The starting design is an antibody Fv that sits across a helix and neighbouring strands of its target, a transcription regulator AsnC/Lrp ligand binding domain-containing protein. VH lays mostly hydrophobic side chains along the helix, while VL meets arginines on the strands with a cluster of aspartates.

Target sequence: MAVSAYVLIRVEADKTKSAFEGLTKLKEVKSAHTVTGPFDIILLVEGKNLHELGEVILSKIRGTEGVSRTMTCVTVEKG

Starting design: VH: QVQLVQSGAEVKKPGASVKVSCKASGYTFTLFFMHWVRQAPGQGLEWMGYIYAYNDLIKYNEKFRGKATMTSDTSASTAYMELSSLRSDDTAVYYCARDLGDSHGLDYWGQGTTVTVSS VL: DIVMTQSPSTLSASVGDRVTITCKASQDIRDDLAWYQQKPGKAPKLLISDDNQLQSGVPSRFSGSGSGTEFTLTISSLQPDDFATYFCQQSDSSPFTFGQGTKLEIK

Folding the sequences together gives this model.
């Protein structure tokens, strides 16, 4: 079954625009927003399963230039 | 257990090059960043850059661009750093160290490789 | 480049003392600050990440605090094993610079 997660992104100083552009090119990113607060970008991602999320999708996100930190919130049903 | 095992000490003459290796074990090599940090004799620590083996994303401290070349071999779980055109002020201990990317901090370090450049 | 300035450069103290080492950043680095301990001839060891997150296996007498531009490492009651050199490092913005180090010596 497919899995979804919100991934909260911290970027290096002055890298928000370039990181955002790189992240939105990833097929698995379904939405992306710049935000205020302790994180700079919030992504909604979808994967086939938790393995793909943890070892493929998050690796693509972390490998995007300008991304310095990630925090992943896997969605749960109506909770 | 997580281990980073570096290649042995090197003594080189000015103008030569050296390639330091860092073999990782105990974790999935492509999930972590590998950083390189140097320490000249009696001095502090200096960040040189990192490589992310998943997609070969490399970031250099600009001070070392052109001096250092970072690569990795995912099939051998090994990161490399080559130093070119060695000078006496390249004499230092060179460390590899890993980072997950979910929190900052270099949580495991290699034992260090001493490179000595003397005429 | 963000300059990380540690103080003091050398600190003499006795077993049982409470000591504080400070690290000042040349610009706001949020909480992207780590502390390392290094003993002669050894690789550094991560003590604290993200300003105040104690690493597994590090004694609870170590703590970190601060934010923005000023950070402190505190050792509440020095033990013989704590005599070493301590470094801070920022990871807010590349290059990820270290402080110059603080050598903690036995008085």
């Amino acid at each position: 079954m497919a899995v979804s997660a919100y991934v909260l992104i911290r970027v290096e100083a002055d890298k928000t625009k370039s990181a955002f552009e790189g992240l939105t090119k990833l097929k698995e990113v379904k939405s992306a927003h710049t935000v205020t607060g302790p994180f700079d970008i919030i992504l909604l991602v979808e994967g086939k399963n938790l393995h793909e999320l943890g070892e493929v999708i998050l690796s693509k996100i972390r490998g995007t230039e300008g991304v310095s930190r990630t925090m992943t919130c896997v969605t749960v049903e109506k909770g | 257990q997580v281990q980073l095992v570096q290649s042995g000490a090197e003594v080189k003459k000015p103008g030569a090059s050296v390639k330091v290796s860092c073999k990782a074990s105990g974790y999935t090599f492509t999930l972590f960043f590998m950083h390189w940090v140097r320490q000249a004799p009696g001095q502090g620590l200096e960040w040189m850059g990192y490589i992310y083996a998943y997609n070969d994303l490399i970031k250099y401290n600009e001070k070392f661009r052109g001096k250092a070349t970072m690569t990795s071999d995912t099939s051998a779980s090994t990161a490399y750093m080559e130093l070119s055109s060695l000078r006496s002020d390249d004499t230092a201990v060179y460390y590899c160290a890993r980072d997950l990317g979910d929190s900052h901090g270099l949580d495991y370090w290699g034992q260090g490789t001493t490179v000595t450049v003397s005429s | 480049d963000i300059v990380m300035t540690q103080s003091p450069s050398t600190l003499s103290a006795s077993v049982g003392d409470r000591v504080t080492i400070t690290c000042k950043a040349s610009q706001d680095i949020r909480d992207d600050l780590a502390w390392y301990q290094q003993k002669p001839g050894k690789a550094p060891k991560l003590l604290i990440s993200d300003d105040n997150q104690l690493q597994s296996g590090v004694p609870s007498r170590f703590s970190g605090s601060g934010s923005g531009t000023e950070f402190t490492l505190t050792i509440s009651s020095l033990q013989p094993d704590d005599f070493a050199t301590y470094f801070c490092q920022q990871s807010d913005s590349s290059p990820f610079t270290f402080g110059q180090g603080t050598k903690l010596e036995i008085k």

Every structure and binding effect here is computed, not measured. Numbering is sequential along each chain. Binder residues are marked VH or VL, and unmarked residues belong to the target. Each step edits the parent sequence, the best design so far.

What happens with VH Tyr52Leu and VH Asp102Phe? The tyrosine lies against Ser59, Arg62 and Gly63 and hydrogen-bonds to the Ser59 backbone, while the aspartate pairs with Arg62 and bonds to Thr70. The design ranks far worse. No reliable pose emerges, so losing the ring or the charge is only a possible cause.

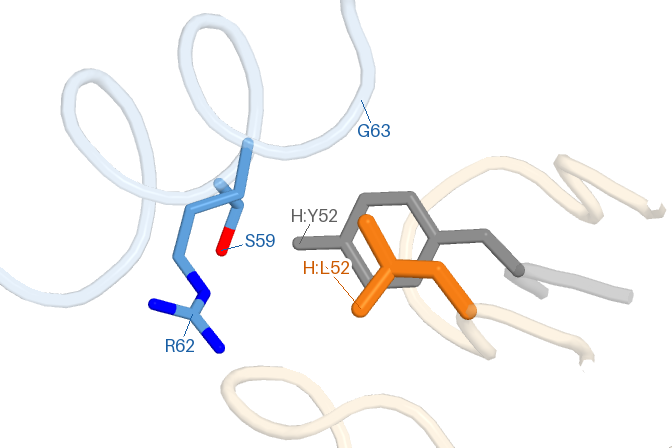
VH Tyr52Leu beside Ser59, Arg62 and Gly63, with the old side chain gray, the new one orange and target residues blue. In every panel, a dashed line is a polar contact in that particular model; the description keeps to bonds found in a majority of the models.

How do VH Tyr50His, VH Tyr54Ile and VL Arg30Ser fare? The first tyrosine grazes Glu12, and the second rests on Ser59 and Lys60. The arginine touches Arg10, bonds to the Val11 backbone and forms a salt bridge with Asp40. Computed binding goes down sharply, and without a trustworthy pose no single edit can be blamed.

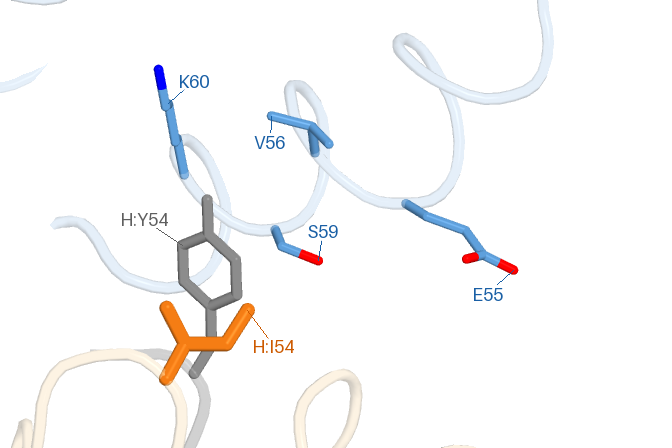
VH Tyr54Ile laid onto the earlier pose, near Glu55, Val56, Ser59 and Lys60.

What does VH Asn55Tyr do, where the asparagine hydrogen-bonds to the Gly63 backbone? It is predicted to be very damaging. The binder cannot be placed with confidence, but a bulky ring plausibly fails to fit where a short amide reaches the helix backbone.

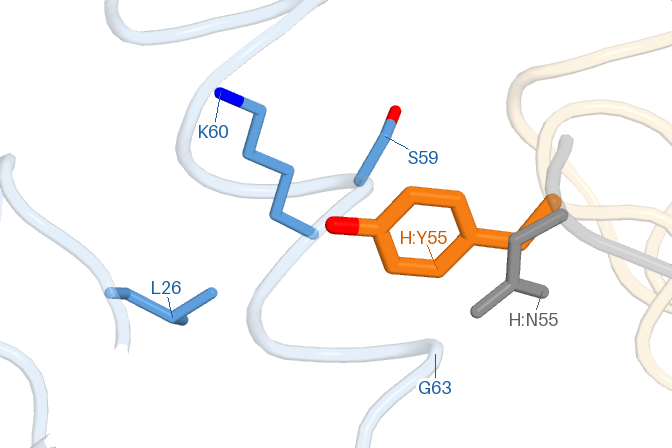
VH Asn55Tyr with Leu26, Ser59, Lys60 and Gly63.

What about VH Phe32Tyr, VH Leu100Asn and VL Ser93Asn? The phenylalanine has no stable contact, the leucine brushes Arg62, and the serine brushes Glu12 and Ala13. This design ranks better, and all three edits enter the parent sequence. VL Asn93 now lies against Glu12 and bonds to the Ala13 backbone. Neither new VH residue holds the target, though the nearby VH backbone gains bonds to Arg62 and Thr70. Either gain could contribute.

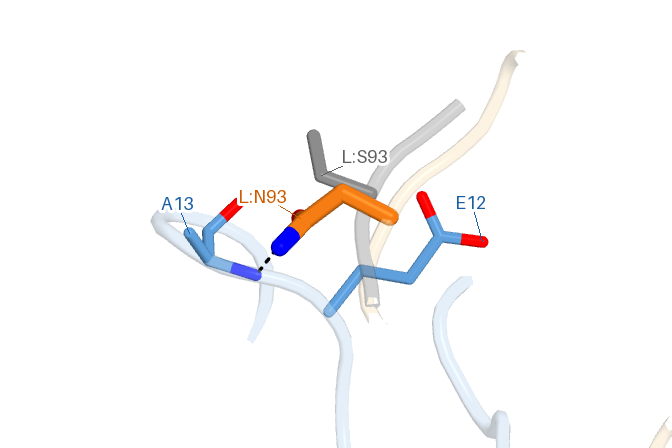
VL Ser93Asn with Glu12 and Ala13.

What follows from VH Asn55Pro and VL Phe96Asn, where the old residues bond to Gly63 and skim Glu12, respectively? The variant is far less likely to bind, by the model. Its pose is uncertain, but proline cannot donate the asparagine's hydrogen bond, which may contribute.

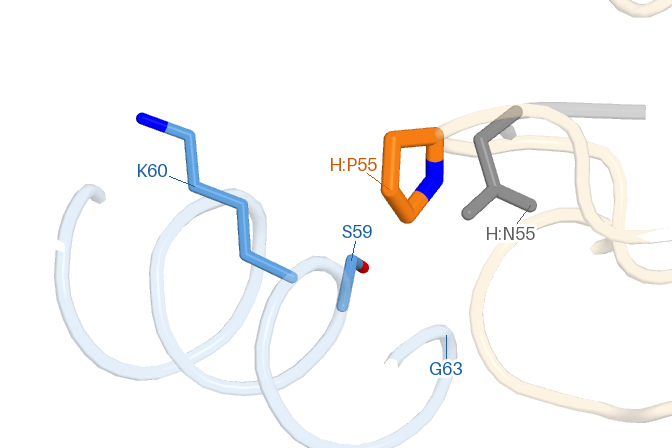
VH Asn55Pro with Ser59, Lys60 and Gly63.

How do VH Tyr52Phe and VH Asp102Glu compare? The tyrosine covers Ser59, Arg62 and Gly63, and the aspartate pairs with Arg62 and shares a backbone bond with Thr70. The result is expected to be a stronger binder, and both edits are kept. VH Phe52 preserves the packing without the Ser59 hydrogen bond, suggesting that the ring matters more than its hydroxyl. VH Glu102 keeps the Thr70 bond, while Arg62 now pairs with VH Asp99 and bonds to the VH Ser103 backbone.

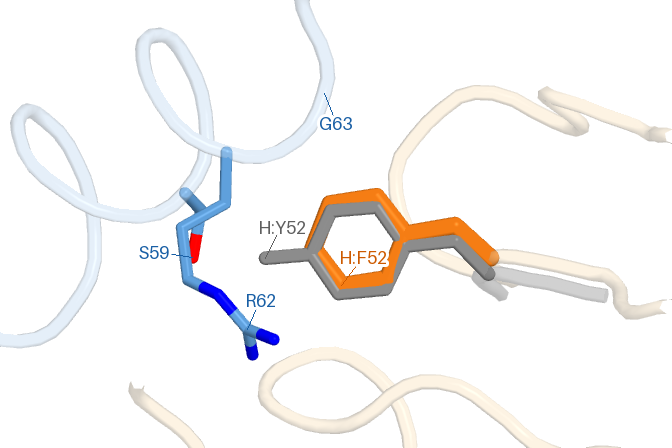
VH Tyr52Phe with Ser59, Arg62 and Gly63.

What if VH Tyr32Phe accompanies VL Arg30Ser? The tyrosine just reaches Arg62, while the arginine engages Arg10, Val11 and Asp40. This step ranks far worse. VH Phe32 makes no lasting contact, VL Ser30 bonds only to Arg10, and VL Ser94 loses a backbone bond to Glu12. A short, neutral serine probably cannot replace the arginine's reach to Val11 and Asp40.

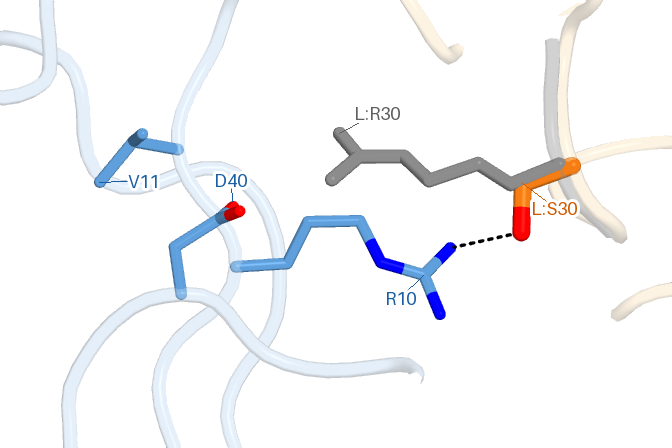
VL Arg30Ser with Arg10, Val11 and Asp40.

What comes of VH Leu31His, VL Asp31Ser and VL Asp32Gln? The leucine rests on Glu55, and both aspartates form salt bridges with Arg10 and Arg69. Computed binding goes down. The histidine bonds to Glu55 and touches Leu58, but VL Ser31 loses contact and VL Gln32 merely leans on Arg10. Losing both negative charges likely outweighs the gains, although contacts around Arg62 also shift.

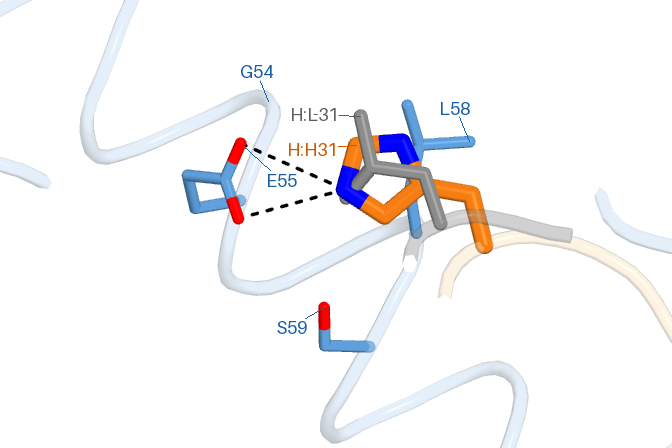
VH Leu31His with Gly54, Glu55, Leu58 and Ser59.

How does VL Ser91His fare, where the serine only grazes Ser68? It is predicted to be advantageous and joins the parent sequence. The histidine touches Ser68 just as lightly, so the contacts do not explain the gain.

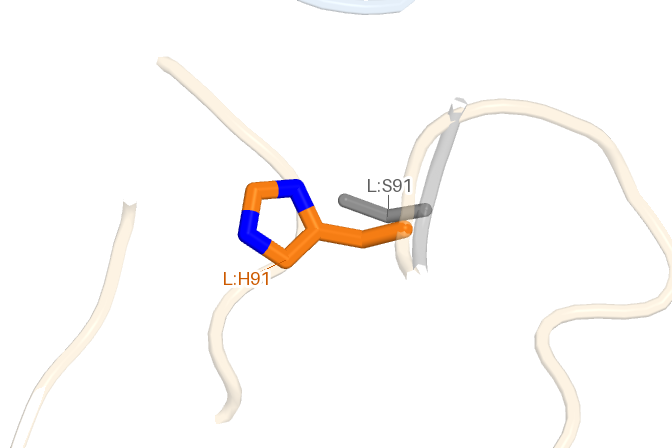
VL Ser91His, with no target residue near enough to draw.

What does VH Tyr54Leu do to a position that covers Ser59 and Lys60? The variant is expected to be a weaker binder. Leucine retains Ser59 but loses Lys60, suggesting that the broad ring spans this part of the helix better.

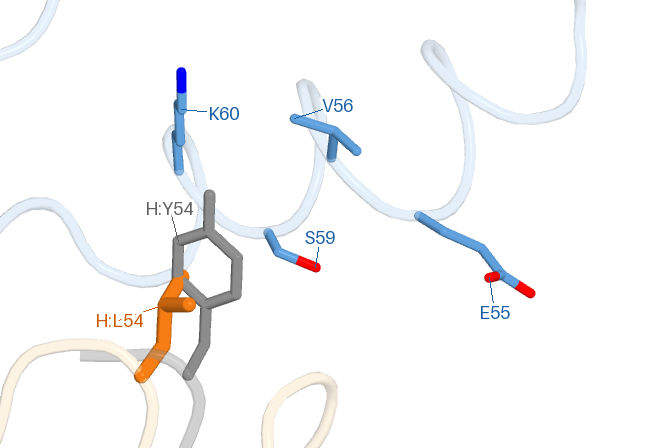
VH Tyr54Leu with Glu55, Val56, Ser59 and Lys60.

What about VH Gly101Tyr, VL Asp31Asn and VL Asn93Gly? The glycine backbone bonds to Arg62, the aspartate pairs with Arg10 and Arg69, and the asparagine holds Glu12 and Ala13. The design ranks far worse. The tyrosine nestles against Arg62, Val67, Ser68 and Arg69, but the backbone bond to Arg62 goes. VL Asn31 only hydrogen-bonds to Arg10, and VL Gly93 hardly reaches its partners. Added packing apparently cannot repay the lost polar contacts.

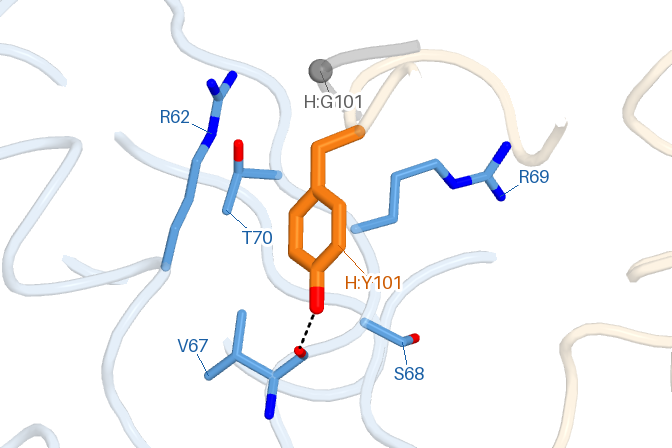
VH Gly101Tyr with Arg62, Val67, Ser68, Arg69 and Thr70, the old binder laid onto the new pose.

What happens with VL Asp31Thr, VL Asp92Ala and VL Phe96Tyr? The first aspartate bridges to Arg10 and Arg69, the second skims Glu12 and Ser68, and the phenylalanine skims Glu12. Computed binding is about unchanged, so the parent sequence stays. The threonine hydrogen-bonds to Arg10 and the tyrosine to Glu12, so the salt bridges of VL Asp31 seem replaceable.

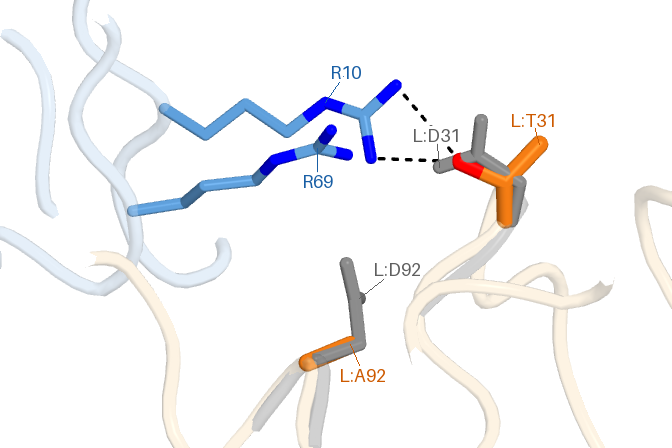
VL Asp31Thr and VL Asp92Ala with Arg10 and Arg69.

How do VH Leu57Asn and VH Ser103Gly fare, where leucine rests on Gly63 and serine on Arg69? They are predicted to be very damaging. The asparagine only brushes Gly63 and Glu65, the glycine loses contact, and neighbouring VH links to Arg62, Ser68 and Thr70 disappear. Poorer helix packing and a more flexible loop are both plausible causes.

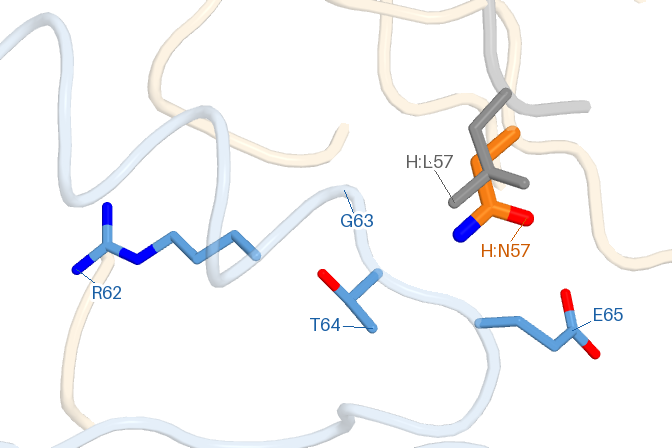
VH Leu57Asn with Arg62, Gly63, Thr64 and Glu65.

What do VL Asp31Thr and VL Asp92Ala do by themselves, again replacing salt bridges to Arg10 and Arg69 and light contacts with Glu12 and Ser68? They are predicted to be tolerated, ranking about the same, and are not kept. The threonine again bonds to Arg10. Evidently VL Phe96Tyr adds little in the earlier step, despite its hydrogen bond.

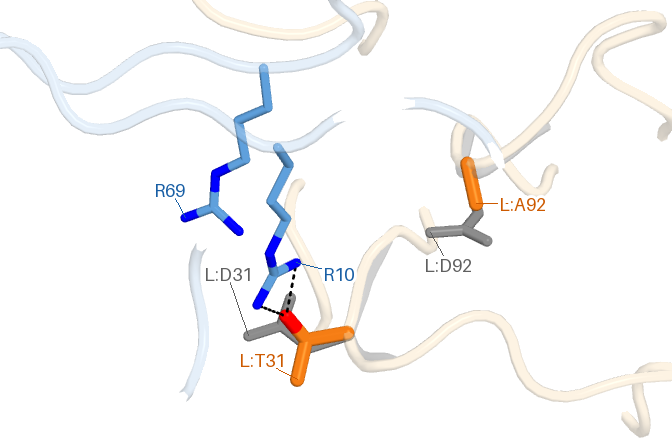
Arg10 and Arg69 shown with VL Asp31Thr and VL Asp92Ala.

What follows from VH Leu31Gln, VH Ser103Phe and VL Asp32Ser? The leucine contacts Glu55 and Arg62, the serine touches Arg69, and the aspartate pairs with Arg10 and Arg69. The variant is far less likely to bind, by the model. The glutamine bonds to the Gly54 backbone, but the phenylalanine finds no steady partner and VL Ser32 only hydrogen-bonds to Arg10. The missing charge may matter, as may the VH links to Arg62 and Thr70 that again vanish.

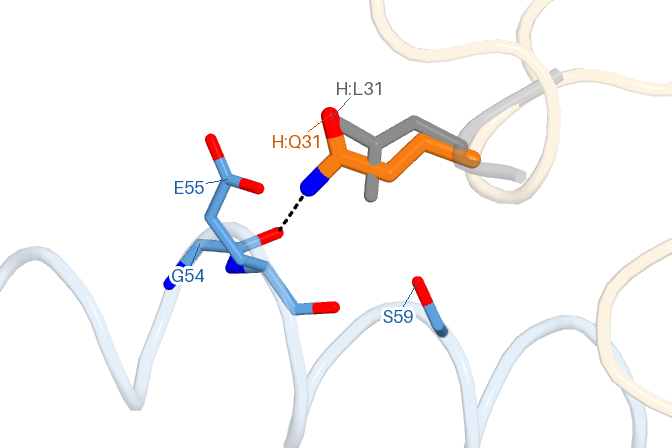
VH Leu31Gln with Gly54, Glu55 and Ser59.

What comes of VH Phe52Tyr, VH Asn55Gly and VL Asp50Glu? The ring covers Ser59, Arg62 and Gly63, the asparagine bonds to Gly63, and the aspartate pairs with Arg69. Computed binding drops steeply. Tyrosine restores the Ser59 bond and glutamate keeps the salt bridge, but glycine loses Gly63, and contacts to Arg62 and Thr70 rearrange. The asparagine's loss is the likeliest cause, given its other replacements.

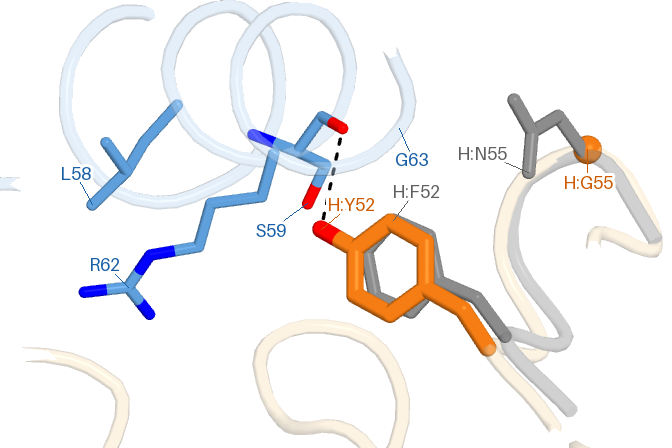
VH Phe52Tyr and VH Asn55Gly with Leu58, Ser59, Arg62 and Gly63.

What does VL Gln53Arg do, where the glutamine has no stable target contact? It ranks about the same and is not carried forward. The arginine finds no partner either, which probably explains why its charge matters little.

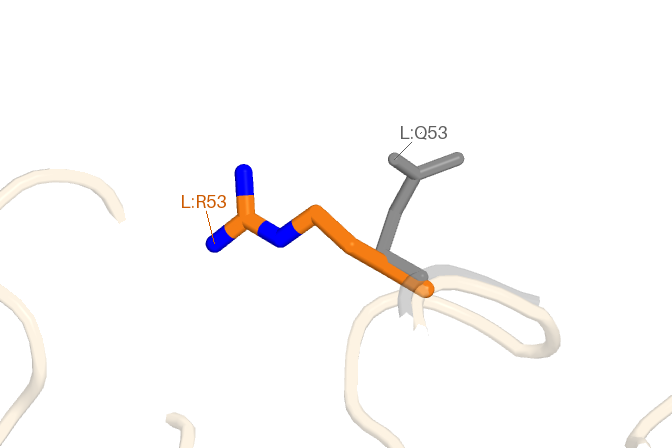
VL Gln53Arg, with no target residue close enough to show.

How do VL Arg30Tyr and VL Ser94Trp fare? The arginine engages Arg10, Val11 and Asp40, and the serine bonds to Glu12 through both backbone and side chain. The variant is expected to be a much weaker binder. The tyrosine rests on Pro38 and the tryptophan on Glu12 and Ser68. Aromatic bulk seems a poor substitute for a salt bridge and hydrogen bonds on this polar surface.

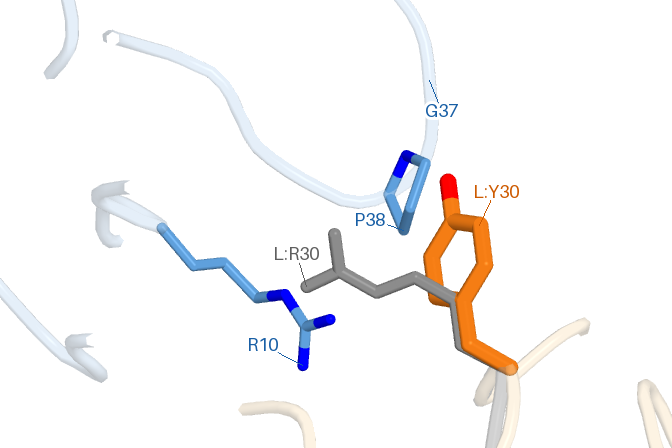
VL Arg30Tyr with Arg10, Gly37 and Pro38, the old binder laid onto the new pose.

The best design overall carries VH Phe32Tyr, VH Tyr52Phe, VH Leu100Asn, VH Asp102Glu, VL Ser91His and VL Ser93Asn. It ranks far better than the start, and its interface is predicted with confidence.

Final design: VH: QVQLVQSGAEVKKPGASVKVSCKASGYTFTLYFMHWVRQAPGQGLEWMGYIFAYNDLIKYNEKFRGKATMTSDTSASTAYMELSSLRSDDTAVYYCARDNGESHGLDYWGQGTTVTVSS VL: DIVMTQSPSTLSASVGDRVTITCKASQDIRDDLAWYQQKPGKAPKLLISDDNQLQSGVPSRFSGSGSGTEFTLTISSLQPDDFATYFCQQHDNSPFTFGQGTKLEIK

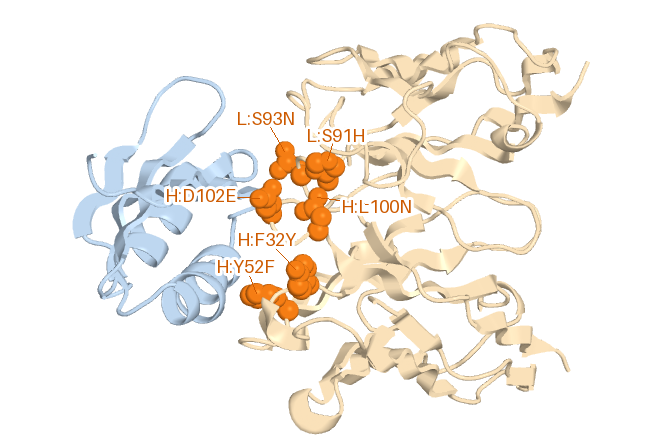
The whole final complex, target pale blue and binder pale orange, with side chains that differ from the start as orange spheres.

Along the target's helix, the predictions favor aromatic rings at VH 52 and VH 54, leucine at VH 57, and asparagine at VH 55 to bond with the Gly63 backbone. Around Arg62 and Thr70, they favor a loop with acidic VH Asp99 and VH Glu102 and small VH Gly101 and VH Ser103, working partly through its backbone.

On the strands, they favor acids at VL 32 and VL 50 facing the Arg10 and Arg69 patch, and VL Arg30 reaching Val11 and Asp40. The Glu12 and Ala13 loop suits hydrogen-bonding VL Asn93 and VL Ser94. Histidine is preferred at VL 91 for unclear reasons, while VL 31, VL 53 and VL 92 allow some variation. Though many edits are tested only in combination, the predictions argue against replacing VH Asn55 or VL Arg30, neutralizing VL Asp32, or trading compact polar contacts for bulky rings.